# Reshaping a nanobody's interface with 2,3-dehydroadipyl-CoA hydratase

The starting design is a nanobody that rests against 2,3-dehydroadipyl-CoA hydratase from Actinomycetota, mainly through CDR2. All structures and outcomes here are computed predictions, not laboratory measurements.

Target: MALTGGDVVLDRGHDGRVAYLTLSHGKYTVVTMEMRRLVAERFAEIDKDPQVKVVVVRSDGQHFTSGGDIAGFMEVDPIDLTDLGHDVTAPARSTKPVIAAIDGYCFGVGLEMVLSCDIRLGTGRTQLALPEMNLGMIPGSGGTQRLARLIGLSRAKFHIMTATRIQARQALDWGILSGELHDDRDALYAAVDELALKMAGFSPAALRTAKEVLDRGVDGPLYTGIELERKAYSMLRATEDFAEGVKAFGEKRAAEFTGR

Starting nanobody: EVQLVESGGGLVQPGGSLRLSCAASGFDFRLYYLSWVRQAPGKGLEWVADILALAIITYYVDSVKGRFTISRDNAKKSLYLQMNSLRAEDTAVYYCARASEDKDKDWEFDHRGQGTLVTVSS

This is the structural model for those sequences.
């Protein structure tokens, strides 16, 4: 019987500049079909809020997530199931930079969600897996594509086709996680907040543009991506934020960006 | 009808080992999250170990980590708890339980067996 519980809780901190999106479903943090829909709903709200500069995705469970509700596969129409897979990767489409704070297990659809984030930080406890092969299934929310692009086809085939875990050190060495492995959740959250506040001090227009150019440009042919970059660069040259950035530099003061 | 039947309890000396078994019937065993819980004399229920539907995911209470191993055999519809290096504080009635979500927020169990007594005593 499909699970119907769980929540995706949206809170704000640091004067509304950081939005915290918390997966909440007890100690296992099983991601239900409703939670996948809620991820998209919360990001739609976040994207409309001009105060929010950076989003942090985290969990209040014993680990980040145990993965998706397996019984729910058979209770959702195949078309609806693929739509929920799209919904859960809303971080990739957000106008805000998104940081995932991953402590402990991050499996299945939960790993696919954090692969759709811009930055991933973790602890020494972090373990990643796409174990869907155990069910005769493949990752259905972008994991085959995003993982392969991050770590290369050979490594992605190994872990997806054998359903084996990527341990924290390996995830850091392969570039899935950035920075360092933090000692515990408190240290992780402190590092994530420090990074989020640093990014919140940058131009929202510049960060949004960098995310779009990197994501869209890298998906296409090199010279098409470079032309996208050139047009984006030209547009940023015309923003008030760029003019402020240059002026503040010359005046030896901190820039005051507005997103215009 | 959901049934969970524990066995394998008994009297053991400190440092000894026991293996508990739970025979399950009346539901699709492969799809459910299963747990061992225990109740020491005069105490409430304590979660000991969990094993999720994909047998690669296990959880343990800190007091048993490194000493206890939960496992399942889906073909035999059986859940196991291997208990090593037993201590007096492990004395309890051990129950096999089927986990289900609590309404909106956390996890509980919706079925458990009658239990099997483990006594660790000199």
């Amino acid at each position: 019987m499909a699970l119907t519980g769980g929540d995706v809780v949206l809170d704000r901190g640091h004067d509304g500049r950081v939005a915290y999106l918390t997966l909440s479903h007890g100690k296992y943090t099983v991601v239900t079909m409703e939670m996948r829909r809620l991820v998209a709903e919360r990001f739609a709200e976040i994207d409309k809020d001009p105060q929010v500069k950076v989003v942090v995705v985290r969990s209040d469970g014993q680990h980040f997530t145990s993965g998706g509700d397996i019984a729910g596969f058979m209770e959702v129409d195949p078309i609806d199931l693929t739509d929920l897979g799209h919904d859960v990767t809303a971080p990739a489409r957000s106008t805000k930079p998104v940081i995932a704070a991953i402590d402990g297990y991050c499996f299945g659809v939960g790993l696919e969600m954090v692969l759709s984030c811009d930055i991933r930080l973790g602890t020494g406890r972090t373990q990643l897996a796409l174990p869907e092969m155990n069910l005769g299934m493949i990752p259905g929310s972008g994991g085959t594509q995003r993982l392969a692009r991050l770590i290369g086809l050979s490594r992605a085939k190994f872990h997806i086709m054998t359903a084996t875990r990527i341990q924290a050190r390996q995830a850091l060495d392969w570039g899935i996680l950035s920075g360092e492995l933090h000692d515990d959740r408190d240290a992780l959250y402190a590092a994530v907040d420090e990074l989020a506040l640093k990014m919140a001090g940058f131009s929202p227009a510049a960060l949004r543009t960098a995310k779009e150019v990197l994501d869209r440009g890298v998906d296409g042919p090199l010279y098409t991506g470079i032309e996208l970059e050139r047009k984006a660069y030209s547009m940023l040259r015309a923003t008030e934020d760029f003019a402020e950035g240059v002026k503040a530099f010359g005046e030896k003061r901190a820039a005051e960006f507005t997103g215009r | 009808e959901v049934q969970l039947v524990e066995s394998g309890g008994g009297l053991v000396q400190p440092g000894g080992s026991l293996r508990l078994s739970c025979a399950a019937s009346g539901f699709d065993f492969r799809l459910y999250y299963l747990s061992w819980v225990r109740q020491a004399p005069g105490k409430g229920l304590e979660w000991v170990a969990d094993i999720l539907a994909l047998a690669i995911i296990t959880y343990y209470v800190d007091s048993v980590k490194g000493r206890f191993t939960i496992s399942r055999d889906n073909a035999k519809k059986s859940l196991y708890l291997q208990m090593n290096s037993l201590r007096a504080e492990d004395t309890a009635v051990y129950y096999c339980a089927r986990a289900s979500e609590d309404k909106d927020k956390d996890w509980e169990f919706d079925h458990r067996g009658q239990g099997t007594l483990v006594t660790v005593s000199s």

Numbering runs sequentially along each chain, without an antibody scheme. Binder Y33, D50, L52, Y59 and W107 gather around target Y28, and D50 also pairs with target K27. Binder I57 lies against target Y105 and F107, while CDR3 reaches target H25 and the target's N-terminus. Each trial modifies the reference, meaning the best design so far.

## CDR1 and the CDR2 loop

Trial 1 combines Y33V and A55M. Binder Y33 rests on target Y28 and V30, while A55 has no lasting contact. The variant is predicted to bind more weakly. Its placement is uncertain, but valine may be too short to cover the surface the ring did.

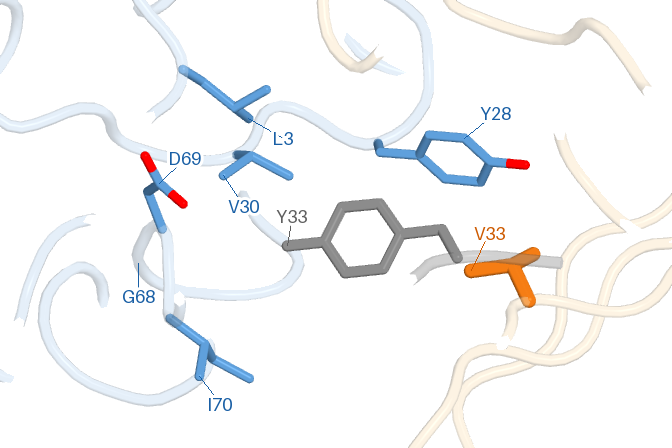
Y33V near target Y28 and V30, with the old side chain gray, the new one orange and target residues blue. Here and below, any dashes link polar atoms that lie close in one sampled model; some don't hold up in repeat predictions, and the text doesn't count them.

Trial 2 changes the same tyrosine with Y33E and adds E101S. Binder E101 hydrogen-bonds to target H25 and the backbone of T4 and G5. The pair is predicted to be very harmful. No reliable pose emerges, though losing the ring or the glutamate's reach could contribute.

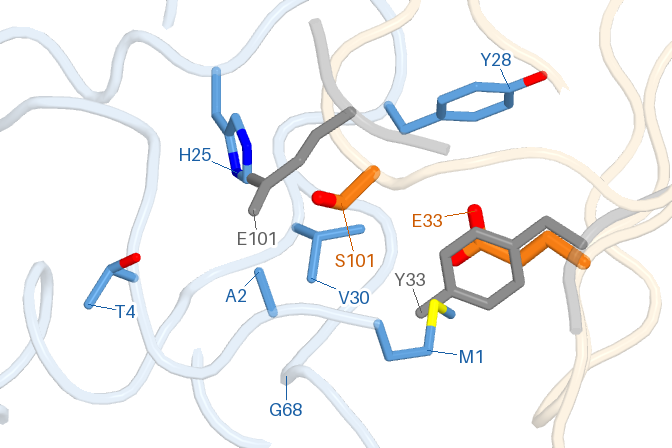
E101S and Y33E with target T4, H25, Y28 and V30.

Trial 3 makes A55M, I56D and I57P. Beside the unengaged A55, binder I56 forms a backbone hydrogen bond with target R165, and I57 touches target Y105 and F107. This design is predicted to bind more tightly and becomes the reference.

Binder M55 now lies against target F107, P131 and R165 and takes over the backbone bond. D56 only grazes that arginine, and P57 keeps the aromatic contacts. The pose shifts, adding hydrogen bonds from binder T58 and Y60 to target Y105 and Q62, respectively, while binder Y59 loses its bond to target S66. Methionine may fill a nonpolar patch while proline stiffens the loop, but no single replacement can be credited.

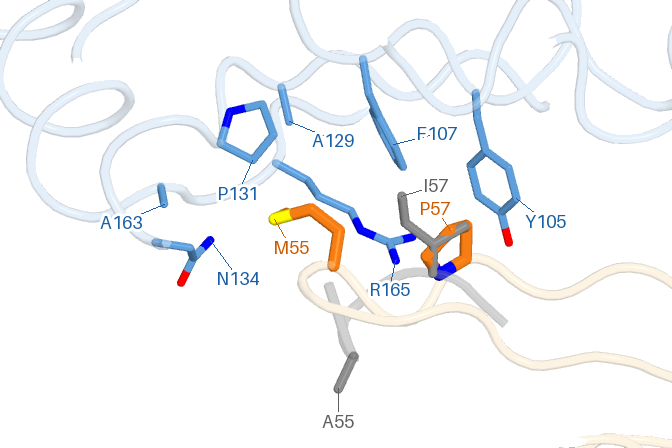
I57P and A55M with target Y105, F107, P131 and R165.

## Around target K27, Y28 and Y105

Trial 4 tests D50W alone. The aspartate forms a salt bridge with target K27 and a hydrogen bond with target Y28. The nanobody is predicted to bind much more weakly. Tryptophan touches both residues and still bonds to Y28, but cannot pair with the lysine's charge, and binder W47 loses contact with that lysine. Lost charge and added bulk are both plausible causes.

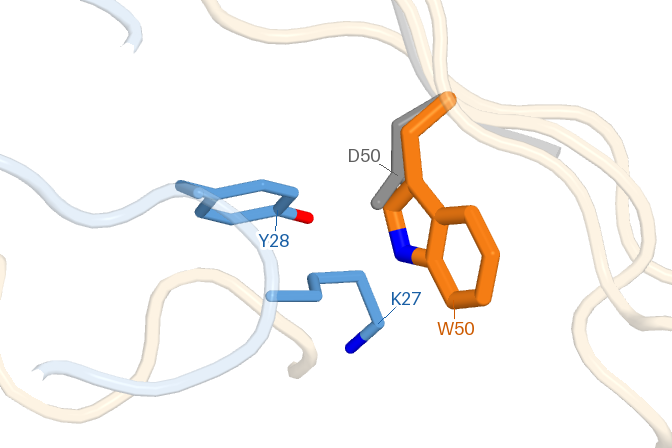
D50W beside target K27 and Y28.

In trial 5, D50P replaces that aspartate alongside L54E and D56L. Binder L54 sits against target I70 and L135, and D56 brushes target R165. The combination is predicted to be strongly harmful, and it yields no dependable pose. Proline may distort the binder's strand, and glutamate probably suits nonpolar neighbours poorly.

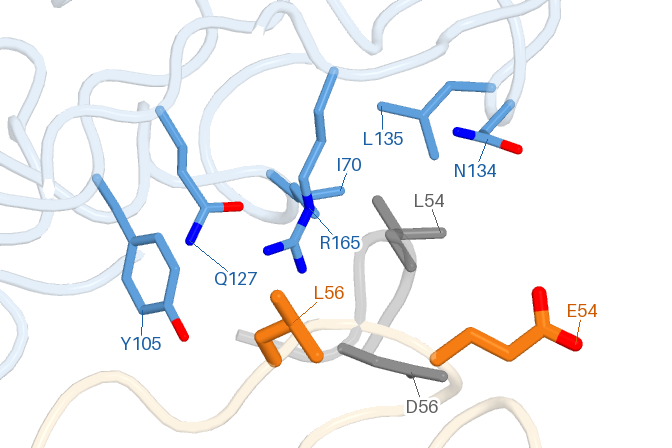
L54E and D56L, laid onto the reference pose, near target I70, L135 and R165.

Trial 6 brings together D56W, T58L and K105S. Binder T58 hydrogen-bonds to target Y105, whereas binder D56 and K105 make little or no contact. Much weaker binding is predicted. The model cannot place this variant, so leucine's lack of a hydroxyl is only one candidate explanation.

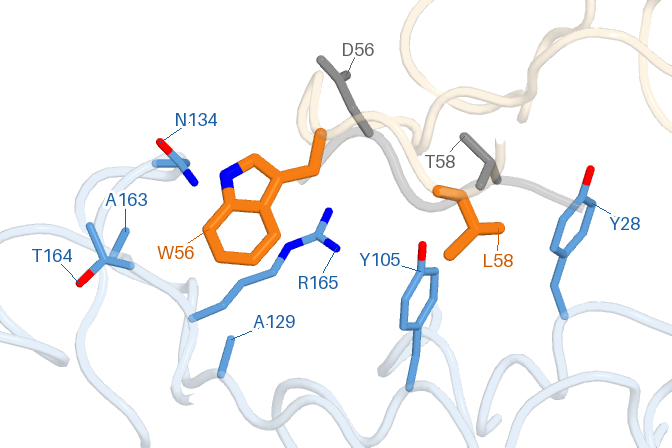
T58L and D56W with target Y105 and R165.

Trial 7 pairs P57V with W107L. Binder P57 leans on target Y105 and F107, and binder W107 on target Y28. Together the replacements are predicted to be very harmful. Both new side chains keep the same partners, so the contacts do not explain the result.

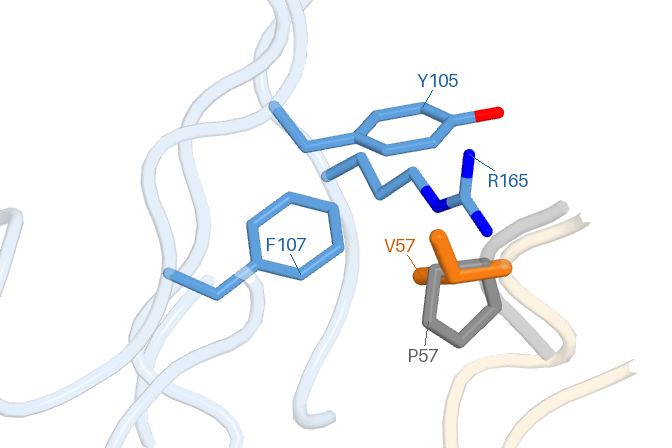
P57V beside target Y105, F107 and R165.

Trial 8 applies D50F and Y59F. Both old residues touch target K27 and Y28, and the tyrosine extends across target Q62, H63 and Y105. The variant is predicted to bind far more weakly. Neither phenylalanine contacts the lysine, and position 50 loses its hydrogen bond, suggesting that this area needs polar groups as well as rings.

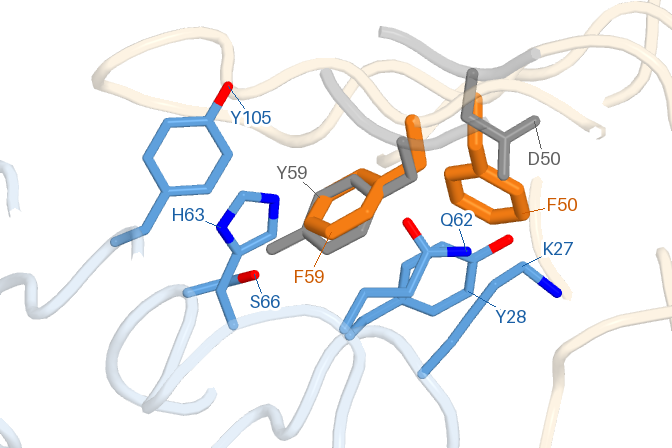
Y59F and D50F with target K27, Y28, H63 and Y105.

Trial 9 changes the same positions with D50K and Y59T, and another neighbour of target Y28 with W107N. The set is predicted to be highly harmful. No trustworthy pose results, but the new lysine could repel target K27, and the smaller side chains offer less packing surface.

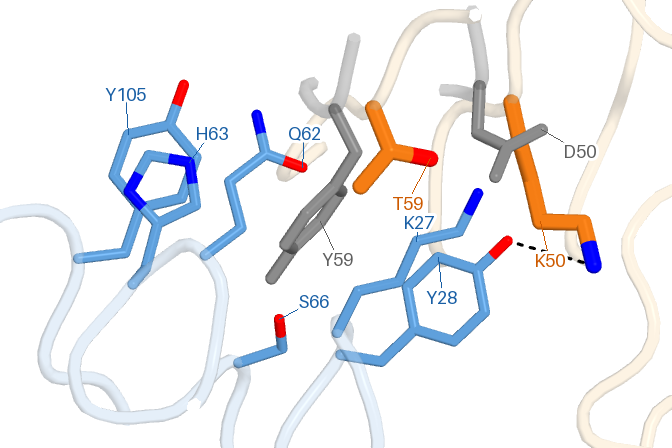
Y59T and D50K with target K27, Y28, Q62 and H63.

Trial 10 makes L54Y, at the contact with target I70 and L135, and Y59N, at the ring spanning target Y28 and Y105. This nanobody is predicted to bind much more weakly. Its position is unresolved, leaving crowding at 54 and lost packing at 59 as possibilities.

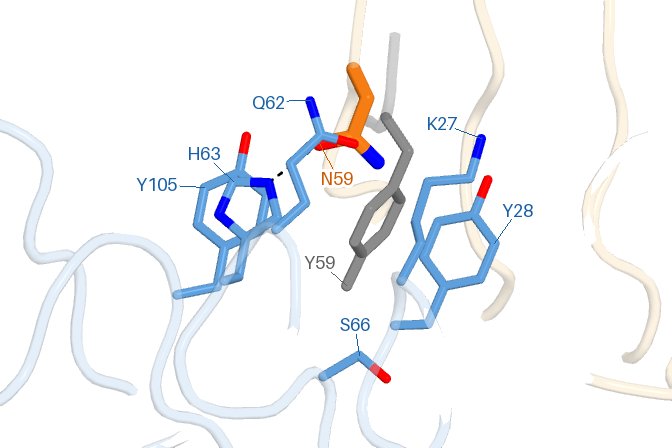
Y59N among target Y28, Q62, H63 and Y105.

## The target's aromatic patch and the binder's CDR3

Trial 11 combines R30I, P57I and D104T. Binder R30 has no stable partner, P57 meets target Y105 and F107, and D104 skims target M1 and L3. The changes are predicted to be harmful. I57 keeps the aromatic contacts and adds target S66, while I30 and T104 remain peripheral. The contacts give no clear cause, though the loop may miss proline's rigidity.

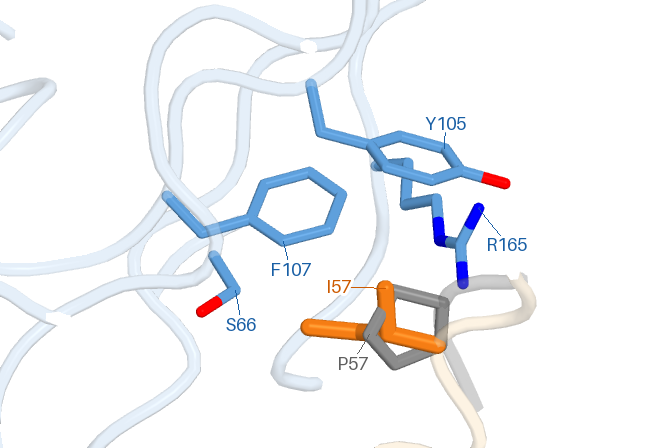
P57I with target S66, Y105 and F107.

Trial 12 introduces T58Y, Y59L and D104I. Binder T58 bonds to target Y105, Y59 spreads over the neighbouring surface, and D104 hardly reaches the target. The prediction is for far weaker binding, with no settled pose. Disturbing adjacent hydrogen bonding and ring packing is a likely reason.

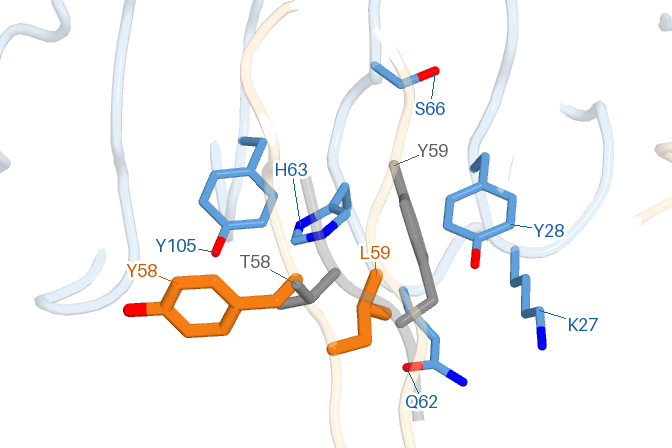
Y59L and T58Y with target Y28, Q62, H63 and Y105.

Trial 13 joins P57D, at the contact with target Y105 and F107, to W107L, at the contact with target Y28. The pair is predicted to be harmless but brings no clear gain, so the reference stays. Binder D57 still lies against the aromatic patch, while L107 has no consistent contact.

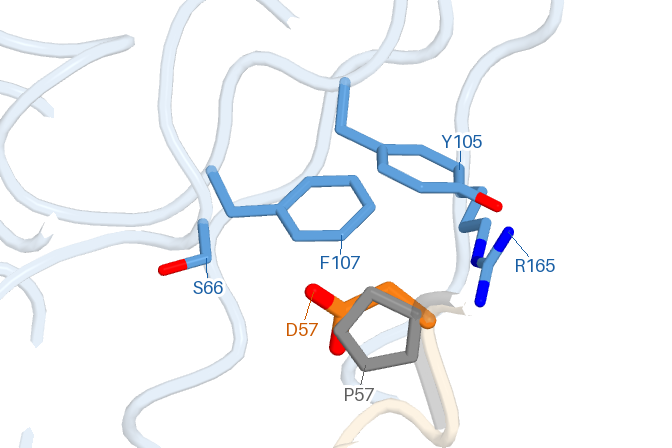
P57D beside target Y105, F107 and R165.

Trial 14 makes only W107L, replacing the ring that rests on target Y28. It is predicted to be helpful and is carried forward. Leucine touches the same tyrosine, so the contacts leave the gain unexplained, although a smaller side chain may fit more easily. This also clarifies trials 7 and 13: alongside L107, P57V appears very costly, and P57D appears to cancel the benefit.

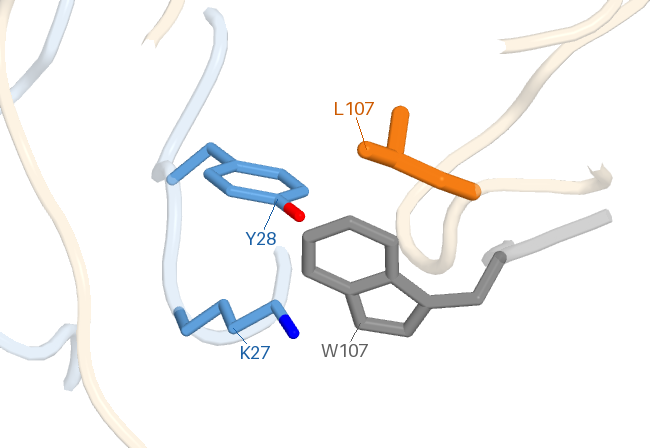
W107L beside target K27 and Y28.

Trial 15 makes D102S and K103R, where the old residues lightly touch target M1 and L3, respectively. The design is predicted to bind more tightly, making it the new reference.

Binder S102 only brushes target Y28 and V30. R103 settles against target D69 and A71 and forms salt bridges with D69 and E75. Binder D106 also takes over from D50 as the charged partner of target K27. Arginine's broad, positive tip probably suits the acidic patch, though serine may help the loop rearrange, and neither replacement is tested alone.

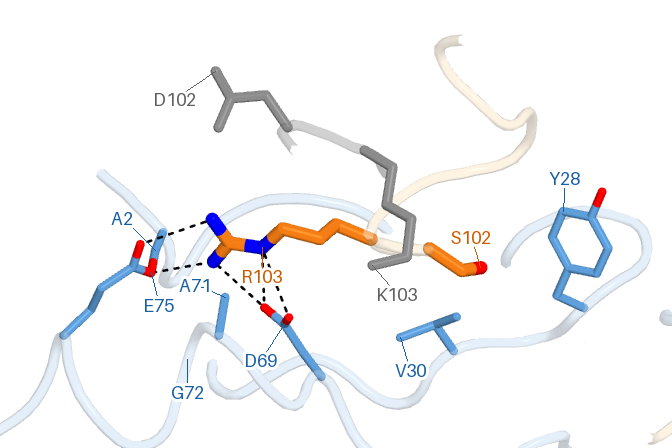
K103R and D102S near target V30, D69, A71 and E75, with the old binder laid onto the new pose.

Trial 16 combines D50V and Y59I. Binder D50 still hydrogen-bonds to target Y28, and Y59 covers target K27, Y28, Q62, H63 and Y105. The variant is predicted to bind much more weakly. Valine touches Y28 without bonding, and isoleucine misses H63 and Y105. Binder T58 also loses its backbone bond to target Y105, suggesting that this stretch loosens.

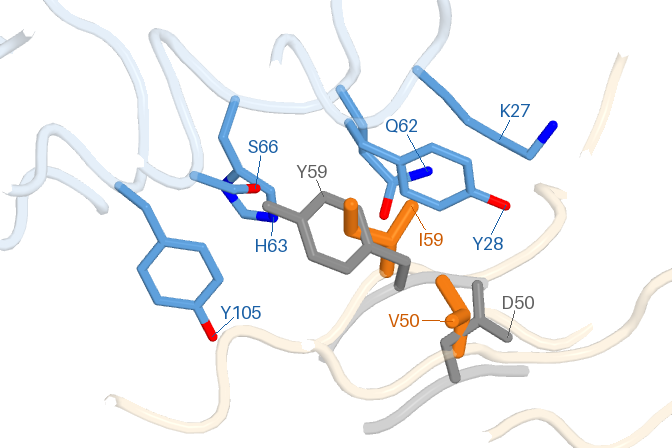
Y59I and D50V with target K27, Y28, H63 and Y105.

## The whole interface

The best design comes from trial 15 and carries A55M, I56D, I57P, D102S, K103R and W107L. It has a confidently modelled interface and is predicted to bind far more tightly than the starting nanobody.

Final nanobody: EVQLVESGGGLVQPGGSLRLSCAASGFDFRLYYLSWVRQAPGKGLEWVADILALMDPTYYVDSVKGRFTISRDNAKKSLYLQMNSLRAEDTAVYYCARASESRDKDLEFDHRGQGTLVTVSS

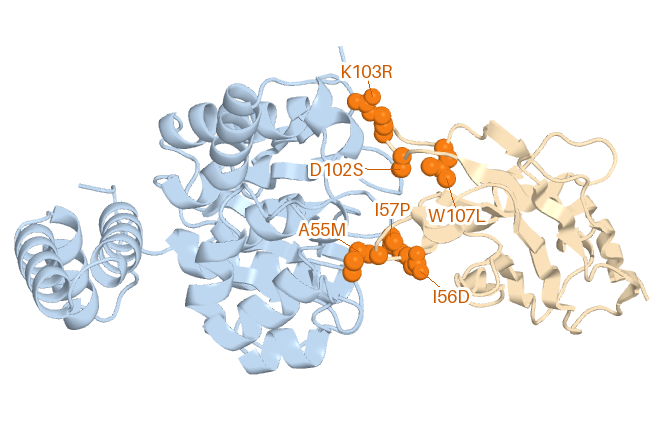
The final complex, with the target pale blue, the binder pale orange and side chains that differ from the start as orange spheres.

The predictions favor a CDR2 core with a small acidic residue at 50 beside target K27 and Y28, threonine at 58 bonding to target Y105, and a broadly packed tyrosine at 59. Every trial altering these positions is predicted to be very harmful, although only position 50 is tested alone.

Around that core, they favor binder L54 against target L135, and M55 with P57 against the patch around target F107. In CDR3, they prefer leucine to tryptophan at 107, and arginine at 103, together with S102, facing target D69 and E75.

They argue against tryptophan at binder position 50 and valine at 57. Less directly, they discourage other replacements at 50, charge or extra bulk at 54, and giving up the binder's Y33, T58 or Y59.